Antibody Fv variants against the flagellar protein FlhE: side-chain changes and predicted binding

The site on FlhE, a bacterial flagellar protein, poses a mixed chemical problem. Nonpolar residues such as Trp67, Phe69, Leu77, Pro91 and Leu130 lie among several arginines, including Arg94, Arg96, Arg98 and Arg123. A binder therefore has to cover greasy surface while giving polar and positively charged groups suitable partners. Structures and binding outcomes alike were computed, not measured. Each mutant was built on the current lead and replaced it only when predicted to be better. Residues are numbered sequentially along each chain, not by an antibody scheme.

Target, FlhE: MLRRLLALALLGSLLGAAGGAPAQGAPGSWQGRAPALLVARSDQRVCSEPLPPPPLASGQRLASLAWQFSVPAGAPLRAWLCHPQQCLALPASRGRSRALGGLDAGQPLQLCFLLDAGGRPQRVADLQVLVEYR

Starting Fv, VH and VL: VH: QVQLKESGPGLVAPSQSLSITCTVSGFSLTKANVHWVRQPPGKGLEWLGVIHYHGDTNYNSALMSRVSISKDNSKSQVFLKMKSLQTDDTAMYYCARENDNIFNPEENTMYWGQGTSVTVSS VL: QAVVTQESALTTSPGETVTLTCRSSTGALTEEFFVNWVQEKPDHLFTGLIGGTDDRFPGVPARFSGSLIGDKAALTITGAQTEDEAIYFCALWTIKHYVFGGGTKLTVL

The starting design was the first current lead. In its model, VH Phe103 and VL Ile95 covered nonpolar surface, while VL Lys96 formed a salt bridge with target Asp116.

1. The change VL Thr94→Leu, in CDR-L3, was predicted to impair binding by a large margin. In the current lead, Thr94 made only slight contact with target Pro91 and Ala92. The Leu94 mutant gave no reliable modelled placement, so its contacts cannot explain the result. One possibility is that the larger, nonpolar side chain was poorly accommodated. Thr94 was kept.

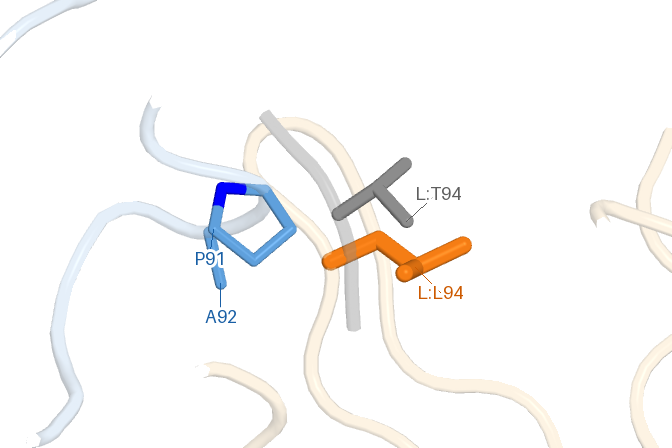
VL Thr94→Leu near target Pro91 and Ala92, with the old side chain in gray, the new one in orange and the target's residues in blue. Here and below, any dashes link polar atoms that lie close in one sampled model; the text follows the consensus of the predictions, so the two can differ.

2. The paired changes VL Glu31→Pro and VL Phe33→Asp, both in CDR-L1, underperformed in silico by a wide margin. Glu31 had contacted target Ser97, formed a salt bridge with Arg98 and hydrogen-bonded to that residue's backbone. Phe33 had rested against Pro91. Neither replacement had a trustworthy pose. Proline cannot supply the negative charge that had paired with Arg98, which may have contributed, but the pair does not show which change did the harm. The lead was unchanged.

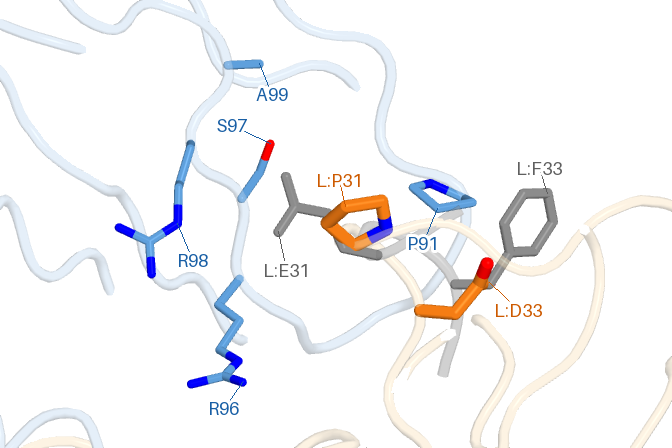
VL Glu31→Pro and Phe33→Asp, with target Pro91, Arg96, Ser97, Arg98 and Ala99.

3. With VH Tyr53→Leu in CDR-H2 and VH Ile102→Met in CDR-H3, computed binding went down sharply. Tyr53 had touched target Ser70 and hydrogen-bonded to Asp126; Leu53 held no steady contact. Met102 still covered Ala66, Trp67 and Gln68 and reached Gln128 and Leu130, but lost Arg94 and the backbone hydrogen bond to Gln68. The pose moved, and the VL Lys96 salt bridge with Asp116 disappeared. Leucine has no hydroxyl with which to replace tyrosine's hydrogen bond, a likely part of the loss, though the two effects cannot be separated. Neither change was kept.

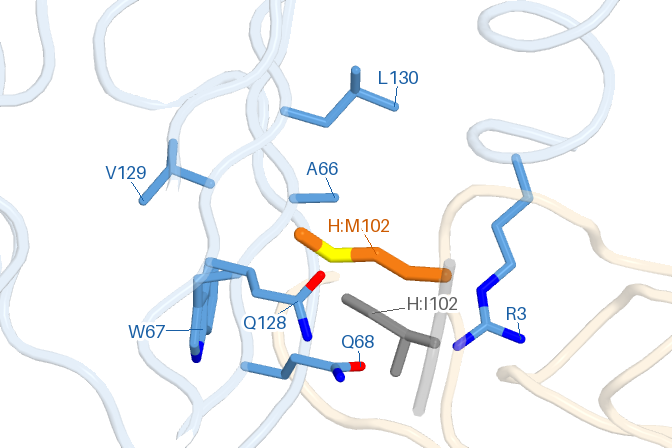
VH Ile102→Met, with target Arg3, Ala66, Trp67, Gln68, Gln128, Val129 and Leu130.

4. The CDR-H3 changes VH Ile102→Tyr and VH Phe103→Pro were together predicted to be strongly deleterious. Ile102 had covered target Ala66, Trp67, Gln68 and Arg94, with a backbone hydrogen bond to Gln68. Phe103 had lain against Gln31, Gln128, Val129 and Leu130. The model could not place either new residue with confidence. Proline is smaller than phenylalanine and lacks its aromatic ring, so nonpolar cover may have been lost; the separate contributions remain unknown. Both original residues stayed.

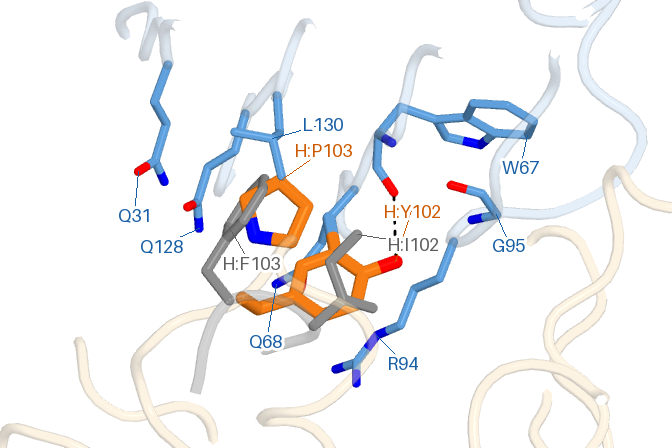
VH Ile102→Tyr and Phe103→Pro, with target Gln31, Trp67, Gln68, Arg94, Gly95, Gln128 and Leu130.

5. The mutant VH Glu98→Val, in CDR-H3, was predicted to bind more tightly than the current lead, by a clear margin. Glu98 had made only marginal contact with target Arg94, and Val98 made no steady contact at all. Elsewhere in the loop, Asn101 gained Gln68, Ile102 gained Gly95 but lost Ala66 and Trp67, and Phe103 gained Ala66 but lost Val129. These mixed exchanges do not fully explain the gain; removing a charge that had no recorded salt bridge may have helped. Val98 was carried forward.

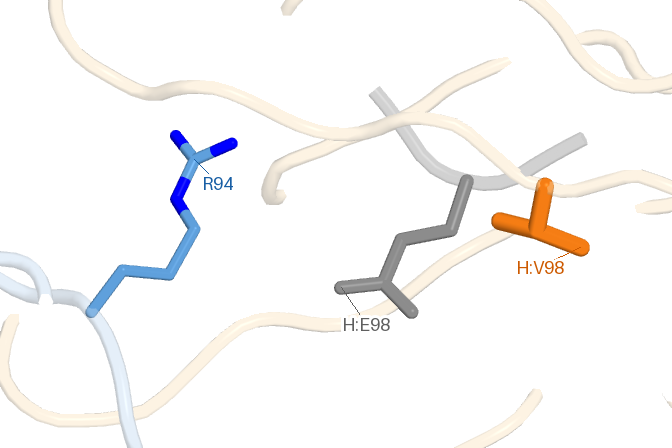
VH Glu98→Val beside target Arg94.

6. The change VL Phe34→Met, in CDR-L1, was predicted to be neutral. In the current lead, Phe34 contacted target Ala92 and Arg94; Met34 kept Arg94 but lost Ala92. VH Phe103 regained contact with Val129. Both side chains at position 34 are sizeable and nonpolar, which may be why so little changed. Without a predicted advantage, methionine was not adopted and Phe34 remained.

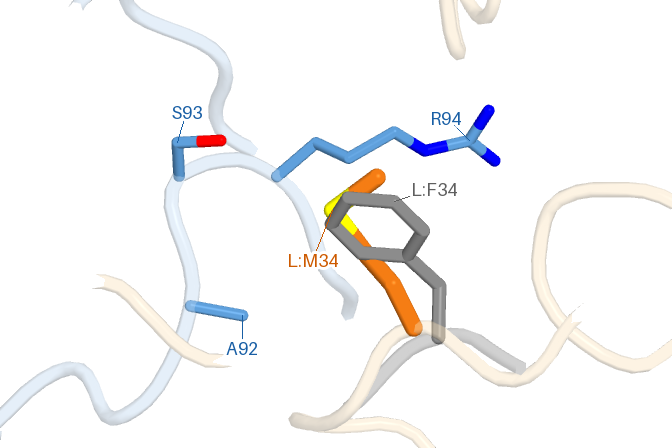
VL Phe34→Met, with target Ala92, Ser93 and Arg94.

7. The CDR-H2 change VH Asp56→Glu underperformed in silico, plainly though not drastically. Asp56 had formed a salt bridge with target Arg123. Glu56 only grazed Arg123 and Pro72, and the salt bridge was gone. Contacts from VH His52 to Val71 and from VH Asn101 to Gln68 were also lost. The charge was the same, so the longer side chain probably suited this pairing less well. Asp56 was retained.

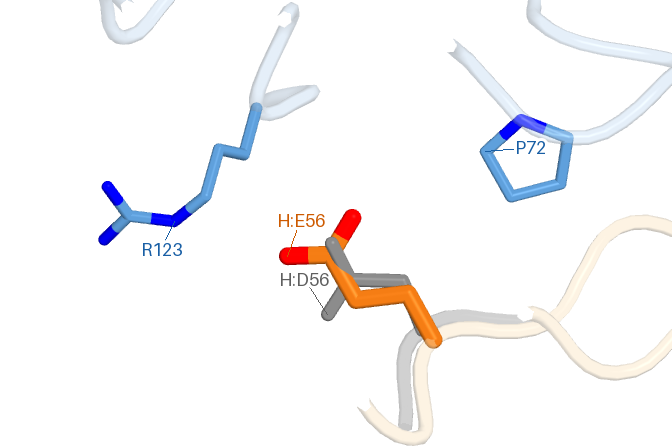
VH Asp56→Glu, with target Pro72 and Arg123.

8. The two changes VH Phe103→Tyr in CDR-H3 and VL Ile95→Arg in CDR-L3 sent computed binding down by a large margin. Phe103 had covered target Leu6, Ala66, Trp67, Gln68, Gln128 and Leu130. Ile95 had filled a nonpolar area made by Phe69, Leu77, Pro91 and Ala92, with backbone-to-backbone hydrogen bonds to Gly74, Ala75 and Pro91. No dependable pose was obtained for the mutant. Placing arginine's positive charge in that nonpolar area was probably unfavorable, but the cost of each change cannot be assigned. The lead stood.

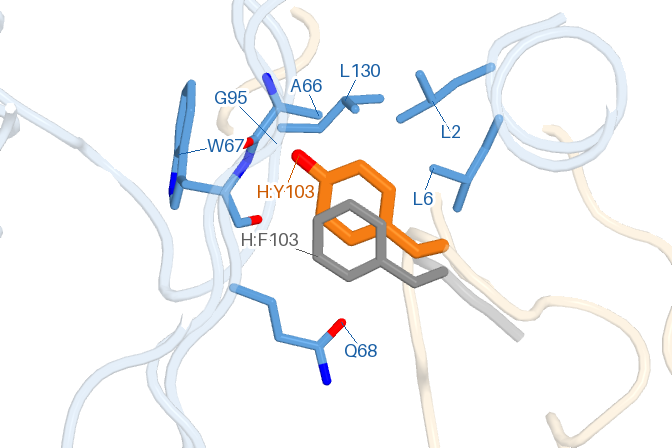
VH Phe103→Tyr, the variant laid onto the earlier design's pose, with target Leu2, Leu6, Ala66, Trp67, Gln68, Gly95 and Leu130.

9. The single change VH Phe103→Leu was predicted to weaken binding greatly. The broad contact surface of Phe103 shrank to target Gln31 and Gln128, losing Leu6, Ala66, Trp67, Gln68 and Leu130. VH Val50 also lost Pro72 and Ala73, and the VH His52 hydrogen bond to Ser70 vanished. New contacts from VH Tyr53 to Asp126 and from VH Ile102 to Ala66 did not offset this. Leucine is nonpolar but smaller and not aromatic, so it may cover the surface less fully. Phe103 was kept.

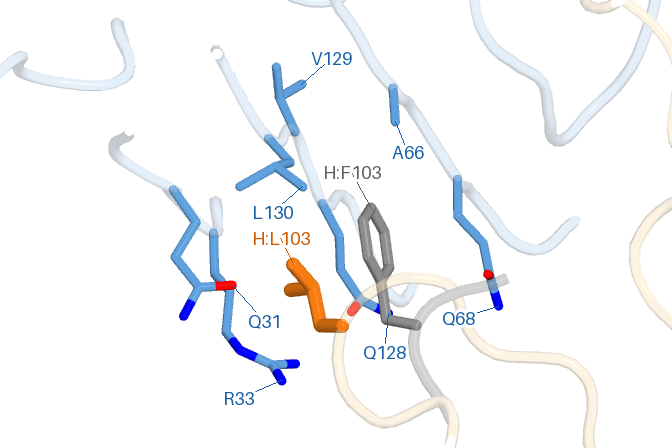
VH Phe103→Leu, with target Gln31, Arg33, Ala66, Gln68, Gln128, Val129 and Leu130.

10. The combined changes VH His52→Trp in CDR-H2 and VL Phe34→Trp in CDR-L1 outperformed the current lead in silico by a clear margin. Trp52 kept target Val71 and Pro72 but gave up the histidine's hydrogen bond to Ser70. Trp34 kept Arg94 and lost Ala92. VH Asp56 gained Pro72, VL Trp93 gained Arg94 and VL Tyr98 gained Ala73, whereas VH Asp100 lost its salt bridge with Arg94. The larger aromatic side chains may have favored nonpolar packing, but the credit cannot be divided. Both tryptophans were carried forward.

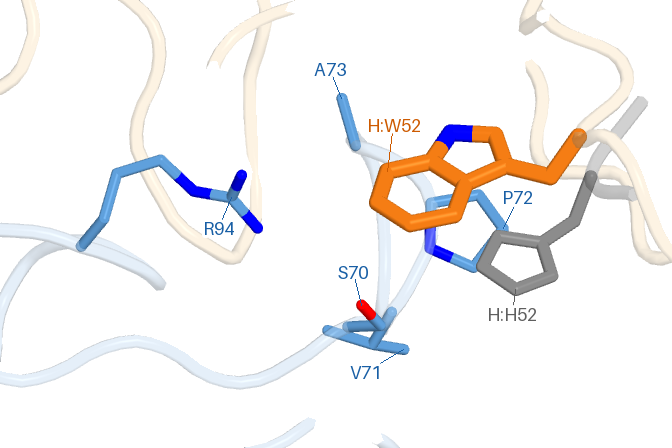
VH His52→Trp, with target Ser70, Val71, Pro72, Ala73 and Arg94.

11. The changes VH Phe103→Val and VL Thr94→Ser, tested together, were predicted to be severely deleterious. Phe103 had covered target Ala66, Trp67, Gln68, Gln128 and Leu130; Thr94 had touched Ala73, Pro91 and Ala92 only lightly. The mutant's pose was too uncertain to read contacts from. Valine is much smaller than phenylalanine, which could account for part of the loss, while the effect of Ser94 alone remains open. Neither was adopted.

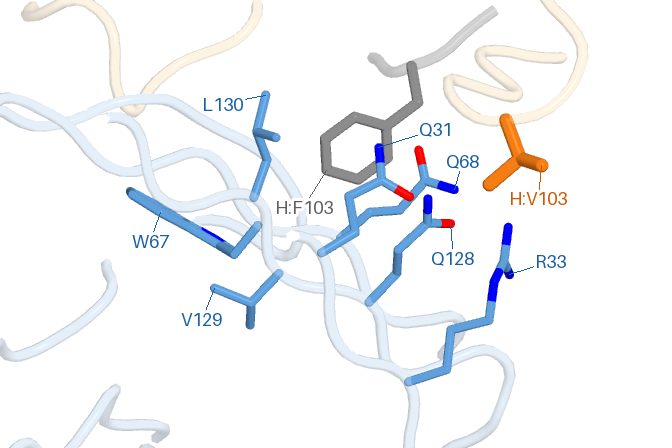
VH Phe103→Val, the variant laid onto the earlier design's pose, with target Gln31, Arg33, Trp67, Gln68, Gln128, Val129 and Leu130.

12. The CDR-H2 change VH Asn58→Met was predicted to bind much more weakly. Asn58 had hydrogen-bonded to the backbone of target Pro72 and to Arg120 and Gln122, while also touching Pro72, Ala73 and Gly74. Met58 covered Val71, Pro72 and Ala73 but retained none of those hydrogen bonds. VH Trp47 lost Ala73 as well, and VH Val50 lost Pro72. Methionine's nonpolar side chain probably could not stand in for the polar amide. Asn58 stayed.

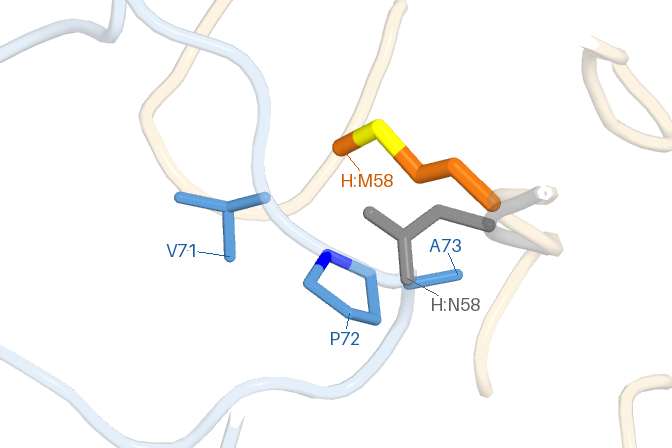
VH Asn58→Met, the old binder laid onto the new pose, with target Val71, Pro72 and Ala73.

13. The pair VL Glu31→Asp in CDR-L1 and VL Ile95→Met in CDR-L3 was predicted to impair binding severely. Asp31 preserved the backbone-to-backbone hydrogen bond with target Arg96 but lost contact with Ser97. Met95 kept Phe69 and Ala92, lost Leu77 and Pro91, and exchanged its backbone bonds to Gly74, Ala75 and Pro91 for one to Ser93. The binder shifted, costing VH Trp47, Val50 and Trp52 contacts, although VH Asp100 gained a salt bridge with Arg94. Methionine's different shape may have disturbed the fit, but the changes were not separated. The lead was unaltered.

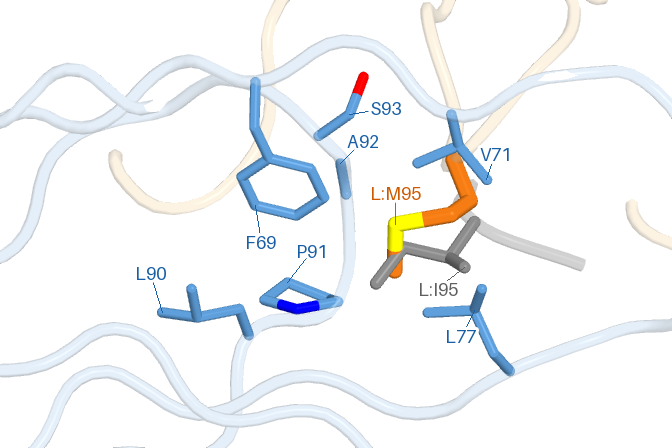
VL Ile95→Met, with target Phe69, Val71, Leu77, Leu90, Pro91, Ala92 and Ser93.

14. Changed alone, VL Ile95→Phe also underperformed in silico by a wide margin. Phe95 kept target Phe69, Pro91 and Ala92 and gained Ala79 and Ser93, but lost Leu77. The backbone hydrogen bonds to Gly74, Ala75 and Pro91 gave way to one with Ser93. The pose moved again, with losses at VH Trp47, Val50 and Trp52, despite a new VH Asp100 salt bridge with Arg94. The bulkier aromatic ring was probably too large for the original arrangement. Ile95 was retained.

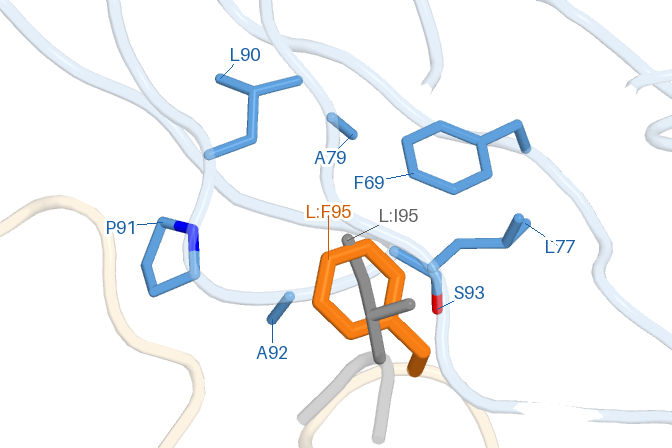
VL Ile95→Phe, with target Phe69, Leu77, Ala79, Leu90, Pro91, Ala92 and Ser93.

15. The CDR-H3 change VH Asn101→Leu was predicted to be deleterious, by a clear but not extreme margin. Asn101 had only skimmed target Gln68 and Arg94; Leu101 made fuller contact with Gln68. VL Glu31 gained a salt bridge with Arg98, while VL Tyr98 lost Ala73. The contacts therefore do not account for the decline. A nonpolar side chain beside polar Gln68 and Arg94 may simply be a poor match. Asn101 was kept.

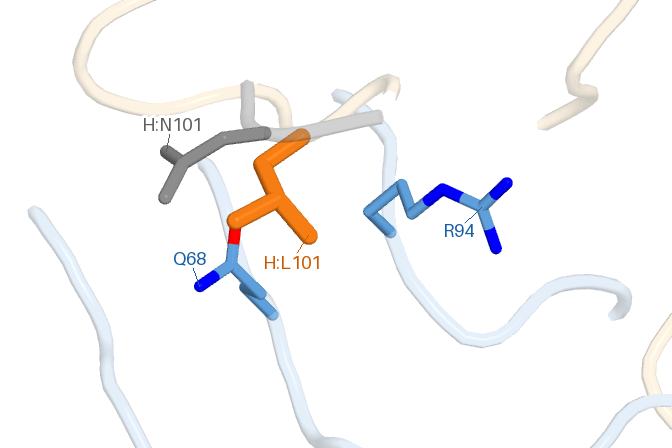
VH Asn101→Leu, with target Gln68 and Arg94.

The overall best design was thus the mutant from paragraph 10, carrying VH Glu98→Val, VH His52→Trp and VL Phe34→Trp. It was predicted to bind far more tightly than the starting Fv, with a confidently modelled interface.

Final Fv, VH and VL: VH: QVQLKESGPGLVAPSQSLSITCTVSGFSLTKANVHWVRQPPGKGLEWLGVIWYHGDTNYNSALMSRVSISKDNSKSQVFLKMKSLQTDDTAMYYCARVNDNIFNPEENTMYWGQGTSVTVSS VL: QAVVTQESALTTSPGETVTLTCRSSTGALTEEFWVNWVQEKPDHLFTGLIGGTDDRFPGVPARFSGSLIGDKAALTITGAQTEDEAIYFCALWTIKHYVFGGGTKLTVL

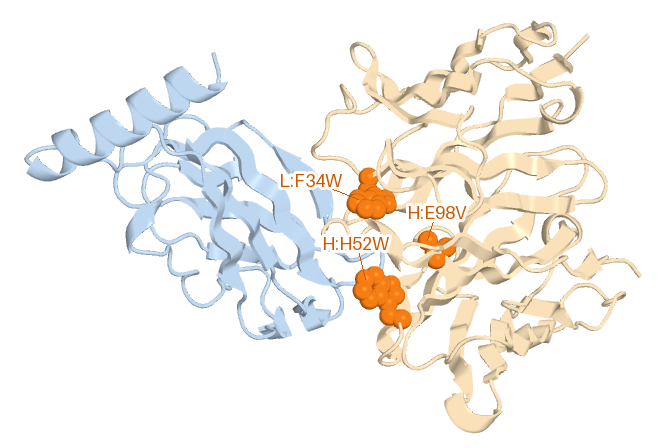
The whole final complex, with the target in pale blue, the binder in pale orange and the side chains that differ from the start as orange spheres.

What this target wants from a binder

The predictions favored a large aromatic side chain at VH 103, set against target Ala66, Trp67 and Leu130. Leucine alone was much worse there, and tyrosine, proline and valine each failed alongside another change. At VL 95 they favored isoleucine, which combined nonpolar cover with backbone hydrogen bonds. Phenylalanine alone was much worse, and methionine and arginine appeared only in failing pairs.

Polar positions needed equal care. Asparagine was favored at VH 58, where it hydrogen-bonded around Pro72, Arg120 and Gln122, and aspartate at VH 56, opposite Arg123. Asparagine also beat leucine at VH 101, for reasons the contacts left unclear. Tyrosine at VH 53, isoleucine at VH 102, and glutamate and phenylalanine at VL 31 and 33 are sensible to keep, but their alternatives were tested only in pairs.

Valine was favored over glutamate at VH 98, so acidity near an arginine did not help by itself. Tryptophans at VH 52 and VL 34 were favored as a pair, with their separate values unknown. At VL 94, the predictions spoke against leucine and left serine unresolved. Overall, they advised against trimming the aromatic at VH 103, reshaping VL 95, or trading the hydrogen bonds at VH 58 for greasy contact.